# Reshaping a nanobody against a bacterial tRNA methyltransferase

The target is a bacterial tRNA (Mo5U34)-methyltransferase, an enzyme that modifies transfer RNA. The binder is a 112-residue nanobody.

Target sequence: MSSIGQTHDANSANPAVQQLAAQVNALPWHHQIDFGNGILSPGKAPISLFREQAEIYFRDIITGKSFLDIGCWDGFNSFEARRRGASRVLAADHFAWSDQCWGDRASFELARKHLAPEVEAIDIDLPDMTPDTVGRFDVVLFAGVFYHLRHPFLVLENIARLSKEWLIIETHMDAANVPQPAMIFYPTTELANDPTNWWGPNRACVEAMLRDVGFPHVEFTPNPQHPNRGIFRAKRQQ

Starting nanobody: EVQLVESGGGLVQAGGSLRLSCVASGITVSTYELAWYRQPPGNERDWVATIEGDSTNYADSVKGRFTVSRDNAKNTLYLQMNSLEPEDTATYYCWDWNNEIWGQGTLVTVSS

Predicted complex (target, then binder):
């Protein structure tokens, strides 16, 4: 009788599950996206961050509503809004899908196929987003984009026209000890050694801009895991 | 190059205490936004605590039991864990929000 203790890999996973895991691990990811069956895409930041942000974005306002996800990247918030009962979801990006040149939209499309194939997608740059090109939506999310914009107020004016009811901004914050509406200009690499980070607004600044573009009812929540980031849920008057 | 090295994990009885350390190199602990996360066996990484400047935030599950602090002279971040419960069993990771870098982790096992 052989004394060799033979241990078999107890991996009895469905071959389709194994194939999906291989596809996921072969692609670049910004988000950690949960595909089920123990498959989690390898984004750097933890999924608990994205789940907590999504709870803050969507609680009490998304079910039965149309949703536009501006700067969606891999689509975490688009799929989460759909899971929470959004009636229509349009995922929009340009920079993450076009300027990375190698498979970044492929990550979004793999996730869309497996999680929410009914989520619509459009590759469109912010200046081209108008009511005539993308329509208007009950809830519009603008996460992780504001501080990258050379002209954030002009863009905010344009995006405000796309929202029927709620406009949600998630952004880097600075100047918390300045009571006036203010933002810090980062001329080079001051924020995260990234020359594409231009601005650090304070709370008063973002709230004032939102009121100015027609969203006077602003709820502010700092990100509890990452307090240098803030979330603004702004409701249109009437 | 930025590195974070956690230590101080081990086996502890429920109700006990443990202090974890995260020694940083290539960054300045006093000026960076740093966090502790933990990964229970077979689960996702969950947030524990964040420190930035003099400001601290805690997950509800650890508030009142865990304290994050730092020693700027040693460039070290600490997590003091008191009143430990079996549910606190996890690998604990130090995270740097600025550079998006994890440490290697240190295992804490809380026996019932």
């Amino acid at each position: 009788m052989s004394s060799i203790g033979q241990t078999h890999d107890a991996n009895s996973a469905n071959p389709a599950v194994q194939q999906l895991a291989a596809q996921v691990n072969a692609l670049p990811w910004h988000h950690q996206i949960d595909f089920g069956n123990g498959i989690l895409s390898p984004g750097k930041a933890p999924i608990s961050l994205f789940r907590e942000q999504a709870e803050i974005y969507f609680r009490d306002i998304i079910t039965g509503k149309s949703f536009l996800d501006i700067g969606c990247w891999d689509g975490f918030n688009s799929f989460e809004a759909r899971r929470r009962g959004a009636s229509r979801v349009l995922a929009a990006d340009h920079f993450a899908w076009s300027d990375q040149c190698w498979g970044d939209r492929a990550s979004f499309e793999l996730a869309r196929k497996h999680l929410a194939p009914e989520v619509e997608a459009i590759d469109i740059d912010l200046p081209d987003m108008t009511p005539d090109t993308v329509g208007r939506f009950d809830v519009v999310l603008f996460a992780g984009v504001f501080y990258h914009l050379r002209h954030p107020f002009l863009v905010l004016e344009n995006i405000a026209r796309l929202s029927k009811e709620w406009l949600i901004i998630e952004t880097h914050m600075d100047a918390a000890n300045v009571p006036q509406p203010a933002m810090i200009f980062y001329p080079t690499t001051e924020l995260a050694n990234d020359p594409t980070n231009w601005w650090g607004p304070n709370r008063a600044c973002v709230e004032a801009m939102l009121r100015d573009v027609g969203f006077p009812h602003v709820e502010f929540t700092p990100n509890p895991q990452h307090p240098n980031r803030g979330i603004f849920r702004a409701k249109r008057q009437q | 190059e930025v590195q974070l090295v956690e230590s101080g994990g081990g086996l502890v009885q429920a109700g006990g205490s443990l202090r974890l350390s995260c020694v940083a190199s290539g960054i300045t602990v006093s000026t960076y936004e740093l966090a502790w996360y933990r990964q229970p066996p077979g689960n996702e990484r969950d947030w524990v605590a964040t420190i930035e400047g003099d400001s601290t935030n805690y997950a509800d599950s650890v508030k009142g039991r865990f304290t994050v602090s730092r020693d700027n002279a040693k460039n070290t971040l600490y997590l003091q864990m008191n009143s430990l419960e079996p549910e606190d069993t996890a690998t604990y990771y130090c995270w740097d929000w600025n550079n998006e870098i994890w440490g290697q982790g240190t295992l804490v096992t809380v026996s019932s």

The site centers on two stretches of the target, the loop from Pro224 to Asn228 and the loop and helix from Lys44 to Arg51. The nanobody meets them with its framework and its three variable loops, CDR1, CDR2 and CDR3. Numbering runs sequentially along each chain rather than following an antibody scheme.

All structures and binding changes here are computed for each variant, not measured. Each trial mutates the parent sequence, meaning the best nanobody so far.

## Trial 1: Glu33Asn and Thr50Val

Glu33 in CDR1 hydrogen-bonds to the target's His226 and Asn228. Thr50 in CDR2 hydrogen-bonds to the backbone of target Gln225 and rests against Pro227. With Glu33Asn and Thr50Val, predicted affinity falls sharply, so the parent stays. No reliable bound arrangement emerges. Asparagine is shorter than glutamate and valine lacks threonine's hydroxyl, so either could break a polar anchor.

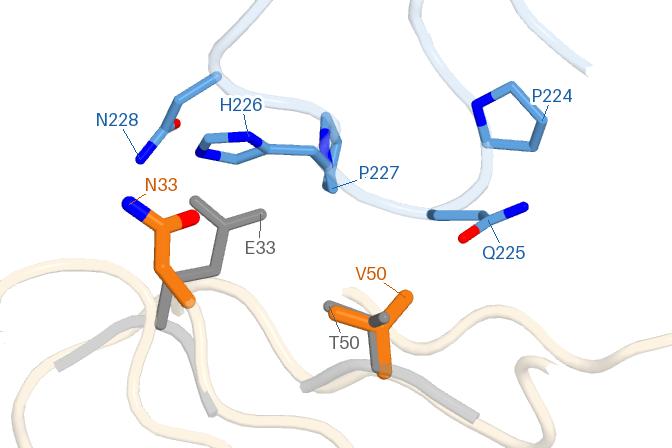
Glu33Asn and Thr50Val laid onto the parent's pose beside target Pro224 to Asn228, with old side chains gray, new ones orange and target residues blue. Each close-up shows one of several predicted models, with close polar atoms joined by dashes; some don't hold up in repeat predictions, and the text doesn't count them.

## Trial 2: Asn98Gly and Glu100Phe

In CDR3, Asn98 grazes the target's Ala192 and Glu100 grazes its Lys44. Modeling suggests that, upon Asn98Gly and Glu100Phe, the binder loses affinity, and both are dropped. Phe100 packs against target Lys44 and Ala45, while Gly98 still only brushes Ala192. The binder's Glu33 and Trp97 each lose a packing contact, which may outweigh the gain.

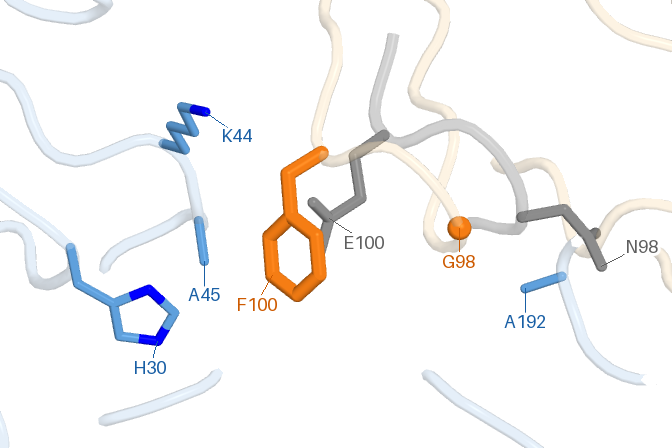
Asn98Gly and Glu100Phe with target His30, Lys44, Ala45 and Ala192.

## Trial 3: Thr50Asp and Asn98Tyr

Thr50 bonds to the backbone of target Gln225, whereas Asn98 lies at the fringe, by target Ala192. In this binder, Thr50Asp with Asn98Tyr greatly reduces predicted binding, and the parent is kept. The variant cannot be placed with confidence. A buried charge at 50 or a bulky ring at 98 could be responsible.

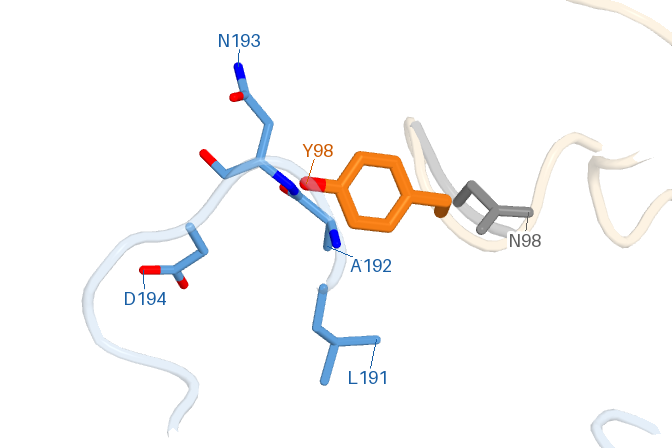
Asn98Tyr laid onto the parent's pose near target Leu191 to Asp194.

## Trial 4: Asn57Leu and Glu100Phe

Asn57 in CDR2 hydrogen-bonds to the backbone of target Pro224, and Glu100 is marginally in contact with target Lys44. All told, the Asn57Leu and Glu100Phe variant is predicted to bind more strongly, and it becomes the parent sequence.

Leu57 trades the hydrogen bond for packing along target Gln225, His226 and Pro227, while Phe100 lies against Lys44. The binder's Glu33 lets go of target Asn228, its Glu52 gains a hydrogen bond there, and its Ser55 settles against Pro227. Added nonpolar contact plausibly helps, though neither mutation can take sole credit.

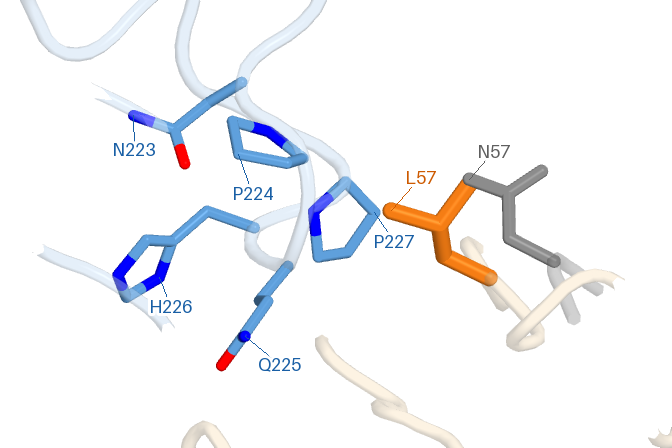
Asn57Leu beside target Asn223 to Pro227.

## Trial 5: Ser55Leu and Phe100Leu

Ser55 in CDR2 touches the target's Pro227 and hydrogen-bonds to its Asn228, while Phe100 covers its Lys44. When Ser55Leu and Phe100Leu modify the binder, computed affinity drops steeply, so neither is retained. Leu55 makes no lasting contact, and Leu100 hardly reaches Lys44. Both positions lose their hold, and either may account for the decline.

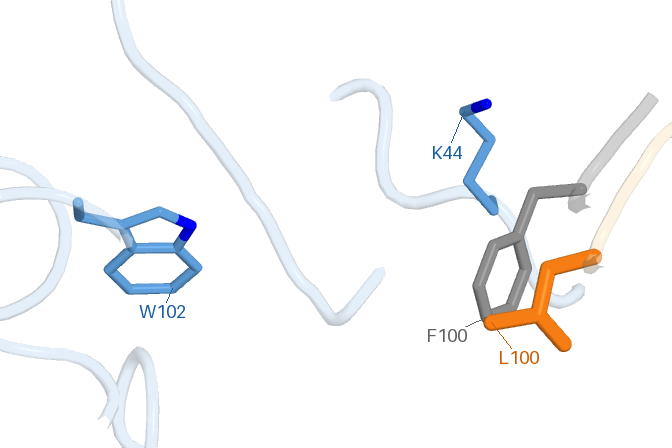
Phe100Leu near the target's Lys44 and Trp102.

## Trial 6: Thr50Val and Ser55Phe

Thr50 and Ser55 both touch target Pro227, and they hydrogen-bond to its neighbors Gln225 and Asn228, respectively. Modeling suggests that Thr50Val with Ser55Phe costs the binder much of its affinity, and the parent stands. No dependable complex is predicted. Removing two hydroxyls while adding a large ring probably spoils the fit around this loop.

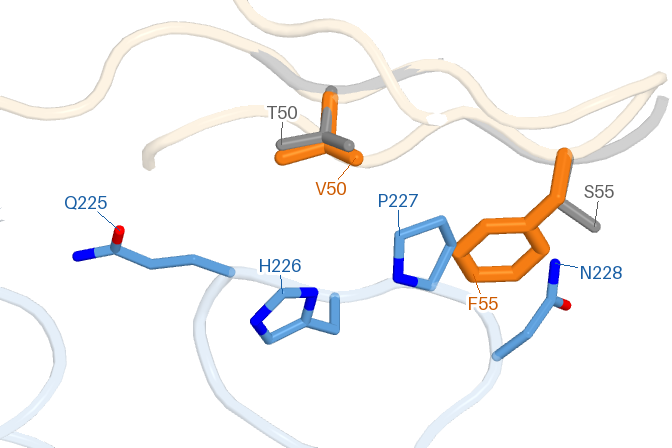
Thr50Val and Ser55Phe laid onto the parent's pose beside target Gln225 to Asn228.

## Trial 7: Ser55Asp and Leu57Phe

Ser55 engages target Pro227 and Asn228, and Leu57 spans target Gln225 to Pro227. In this binder, Ser55Asp with Leu57Phe reduces predicted binding, so the pair is discarded. The nanobody shifts position: Asp55 has no stable partner, Phe57 reaches only Pro227, and Thr50 loses its packing on that proline. A few contacts form elsewhere but apparently do not compensate.

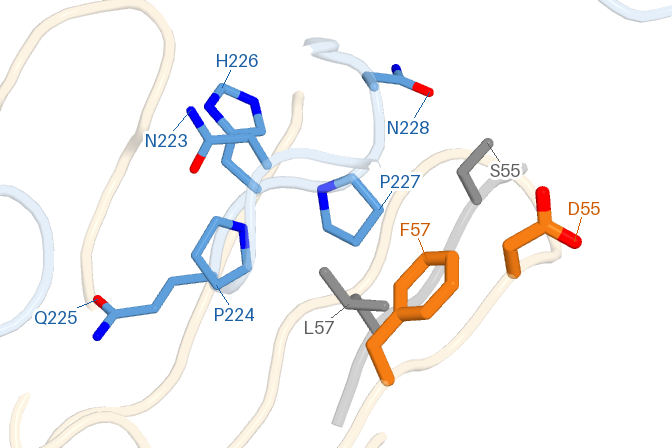
Ser55Asp and Leu57Phe beside target Asn223 to Asn228.

## Trial 8: Thr31Asn

Thr31 in CDR1 has no persistent contact with the target. All told, the Thr31Asn variant is expected to bind more strongly, and it becomes the parent sequence. Asn31 makes no persistent contact either, so the contacts do not explain the gain. An effect on the shape of CDR1 is one possibility.

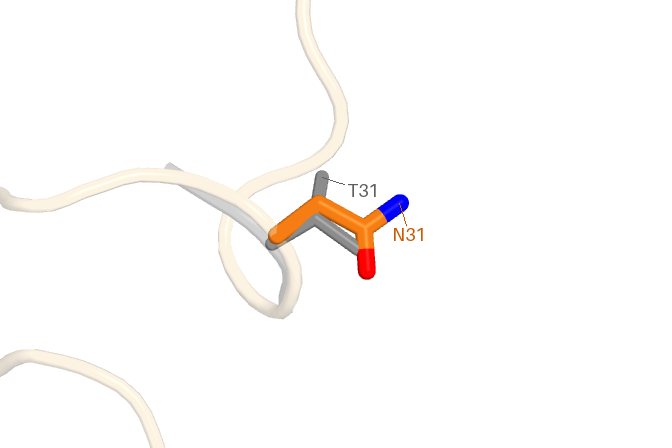
Thr31Asn, with no target residue close enough to be drawn.

## Trial 9: Ser55Asn

Ser55 sits against the target's Pro227 and hydrogen-bonds to its Asn228. With Ser55Asn, predicted affinity holds about steady, and the parent keeps serine. Asn55 reproduces both contacts, suggesting that another small, neutral hydrogen-bonding side chain can do the same job.

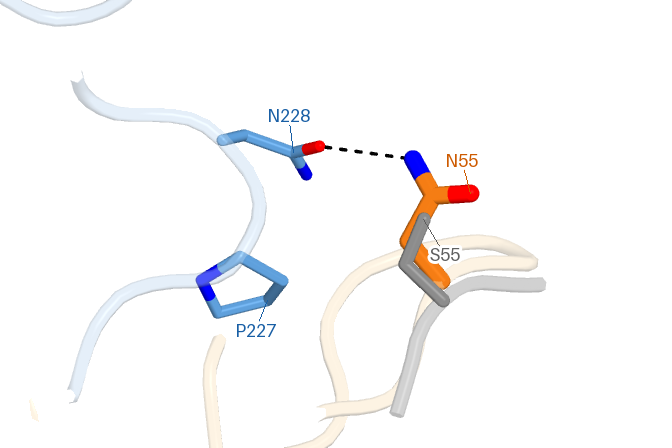
Ser55Asn with target Pro227 and Asn228.

## Trial 10: Glu33Lys and Leu57Asp

Glu33 hydrogen-bonds to and packs against target His226, and Leu57 lies along target Gln225 to Pro227. Modeling suggests a severe loss of affinity upon Glu33Lys and Leu57Asp, and neither goes forward. No convincing placement is found. One mutation reverses the charge beside the histidine and the other puts a charge where leucine packed, so both are plausible causes.

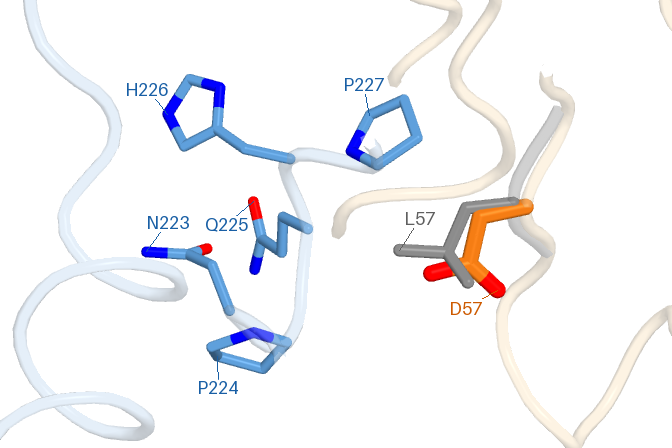
Leu57Asp laid onto the parent's pose beside target Asn223 to Pro227.

## Trial 11: Leu57Tyr

Leu57 contacts three consecutive target residues, Gln225, His226 and Pro227. In this binder, Leu57Tyr strongly reduces predicted binding, and leucine stays. Like phenylalanine earlier, tyrosine touches only Pro227. The binder's Thr50 and Ser55 lose that proline, and Ser55 also loses its bond to target Asn228. Despite gains elsewhere, a rigid ring seems to fit this surface less well than a branched aliphatic chain.

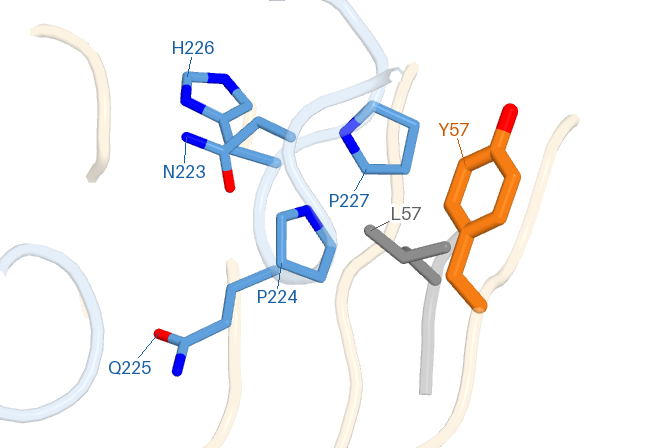
Leu57Tyr beside target Asn223 to Pro227.

## Trial 12: Thr50Asn

Thr50 hydrogen-bonds to the backbone of target Gln225 and packs against Pro227. All told, the Thr50Asn variant is predicted to bind far more weakly and is set aside. Asn50 keeps both interactions, so the contacts leave the loss unexplained. Threonine's compact, branched shape may matter as much as its hydrogen bond.

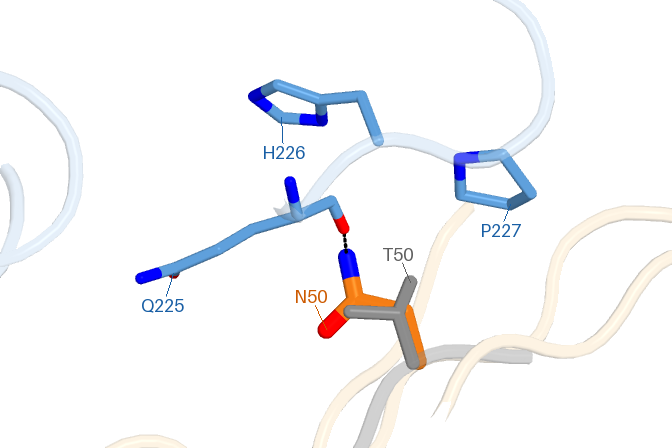
Thr50Asn with target Gln225, His226 and Pro227.

## Trial 13: Thr50Ser and Leu57Phe

Thr50 and Leu57 both press on the target's Gln225 to Pro227 stretch. When Thr50Ser and Leu57Phe are introduced, computed affinity plunges, leaving the parent unchanged. Ser50 keeps the backbone hydrogen bond but no longer touches Pro227, Phe57 touches only that proline, and Ser55 loses both its contacts. The binder's Tyr32 and Trp47 gain hydrogen bonds, but looser CDR2 packing probably dominates.

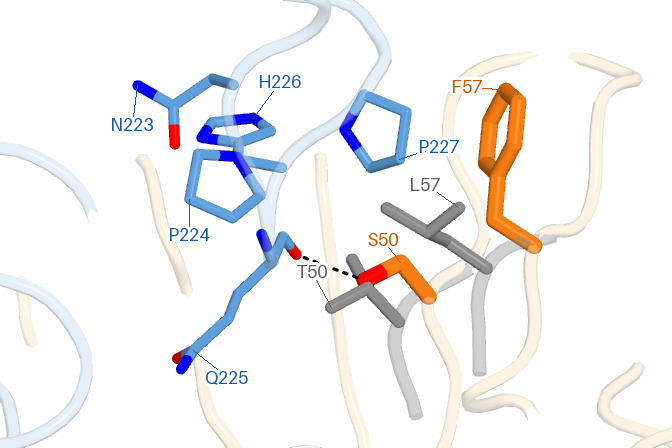
Thr50Ser and Leu57Phe beside target Asn223 to Pro227.

## Trial 14: Ser55Leu

Ser55 combines packing on target Pro227 with a hydrogen bond to target Asn228. Modeling suggests that, upon Ser55Leu alone, the binder loses a great deal of affinity, so serine remains. Leu55 still touches Pro227 but cannot form the side-chain hydrogen bond. Since asparagine kept that bond and was tolerated, it appears important, although leucine's bulk may also count.

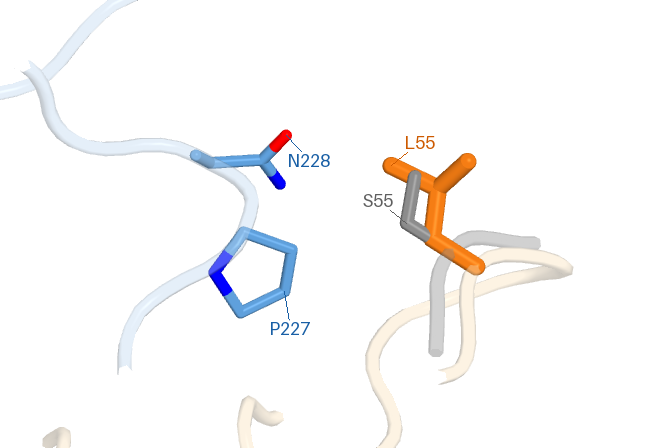
Ser55Leu with target Pro227 and Asn228.

## Trial 15: Thr50Trp

Thr50 sits between the backbone of target Gln225 and the ring of Pro227. In this binder, Thr50Trp drastically reduces predicted binding and is not adopted. The model finds no credible way to seat the variant. Tryptophan is probably too large for a position where even asparagine fares badly.

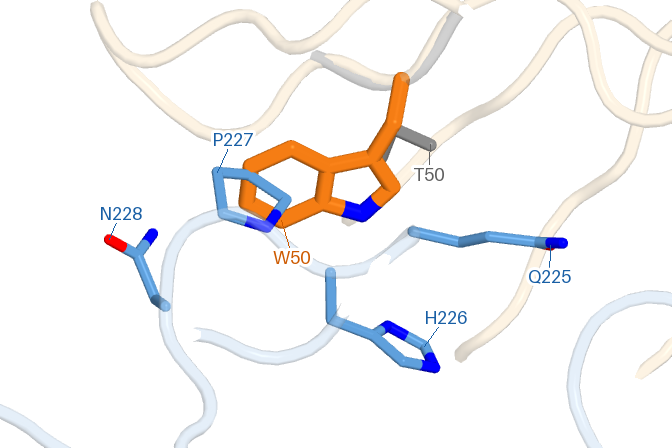
Thr50Trp laid onto the parent's pose beside target Gln225 to Asn228.

## Trial 16: Glu33His

Glu33 leans on target His226 and hydrogen-bonds to it. All told, the Glu33His variant is expected to bind much more weakly, and glutamate stays. His33 keeps both interactions and adds packing against target Arg229, so lost contacts are not the explanation. A negative charge may simply suit the neighborhood of a histidine and an arginine better.

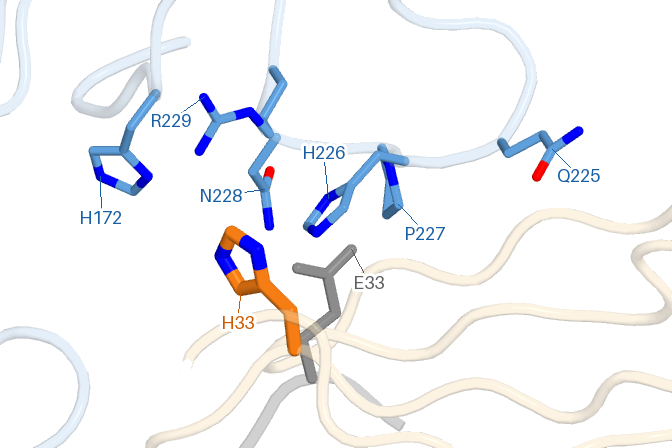
Glu33His with target His172 and Gln225 to Arg229.

## Trial 17: Glu52Gly

Glu52 in CDR2 packs against target Asn228 and hydrogen-bonds to it. With Glu52Gly, predicted affinity rises, and the mutation is kept. Gly52 bonds to Asn228 through its backbone. The binder's Tyr32 and Trp47 gain hydrogen bonds to the backbone of target Ala192 and Gln225, respectively, while its Trp95 loses packing on target Lys44. Those new bonds also appeared in trial 13, so they are not sufficient alone. Removing the side chain may let CDR2 settle more comfortably.

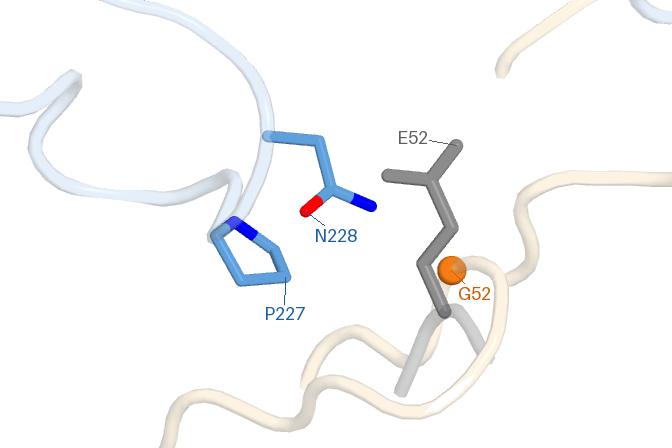
Glu52Gly with target Pro227 and Asn228.

## What this target wants from a binder

The best design carries Thr31Asn, Glu52Gly, Asn57Leu and Glu100Phe. Its interface is modeled with confidence, and it is predicted to bind far better than the starting nanobody.

Final nanobody: EVQLVESGGGLVQAGGSLRLSCVASGITVSNYELAWYRQPPGNERDWVATIGGDSTLYADSVKGRFTVSRDNAKNTLYLQMNSLEPEDTATYYCWDWNNFIWGQGTLVTVSS

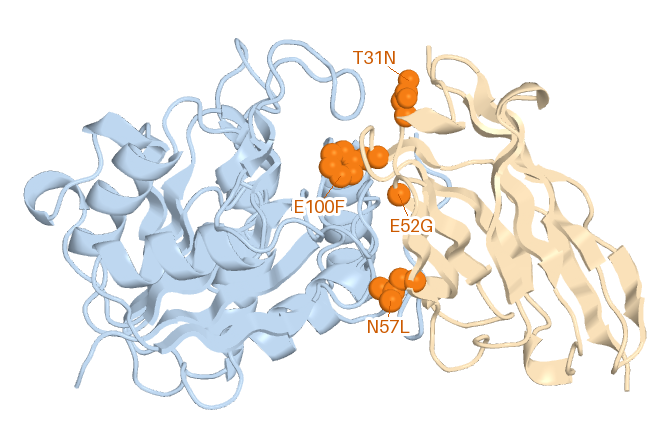
The final complex, with the target pale blue, the binder pale orange and side chains that differ from the start as orange spheres.

The predictions favor a close fit around the target's Gln225 to Asn228 loop. On the binder, that means threonine at 50 for a backbone hydrogen bond and snug packing, leucine at 57 to lie along the loop, and serine or asparagine at 55 to bond with target Asn228. They also favor glutamate at 33, facing target His226, and glycine at 52, whose backbone reaches Asn228. Asparagine at 31 is preferred for reasons the contacts do not reveal.

Aromatic residues carry much of the remaining modeled interface. The binder's Tyr37, Trp95, Phe100 and Trp102 cover target Lys44 to Pro46, while its Trp47 and Trp97 meet Gln225 and its Glu44 forms a salt bridge with target Arg51. Of these, only position 100 was varied, and never alone.

The predictions argue against replacing Thr50, removing the acid at 33, placing a bulky nonpolar residue at 55, or putting a ring at 57. Aspartate at 50, 55 or 57 also looks unfavorable, though it was tried only alongside other mutations. Above all, they favor side chains whose size and shape suit the loop, since keeping the same contacts does not guarantee the same predicted affinity.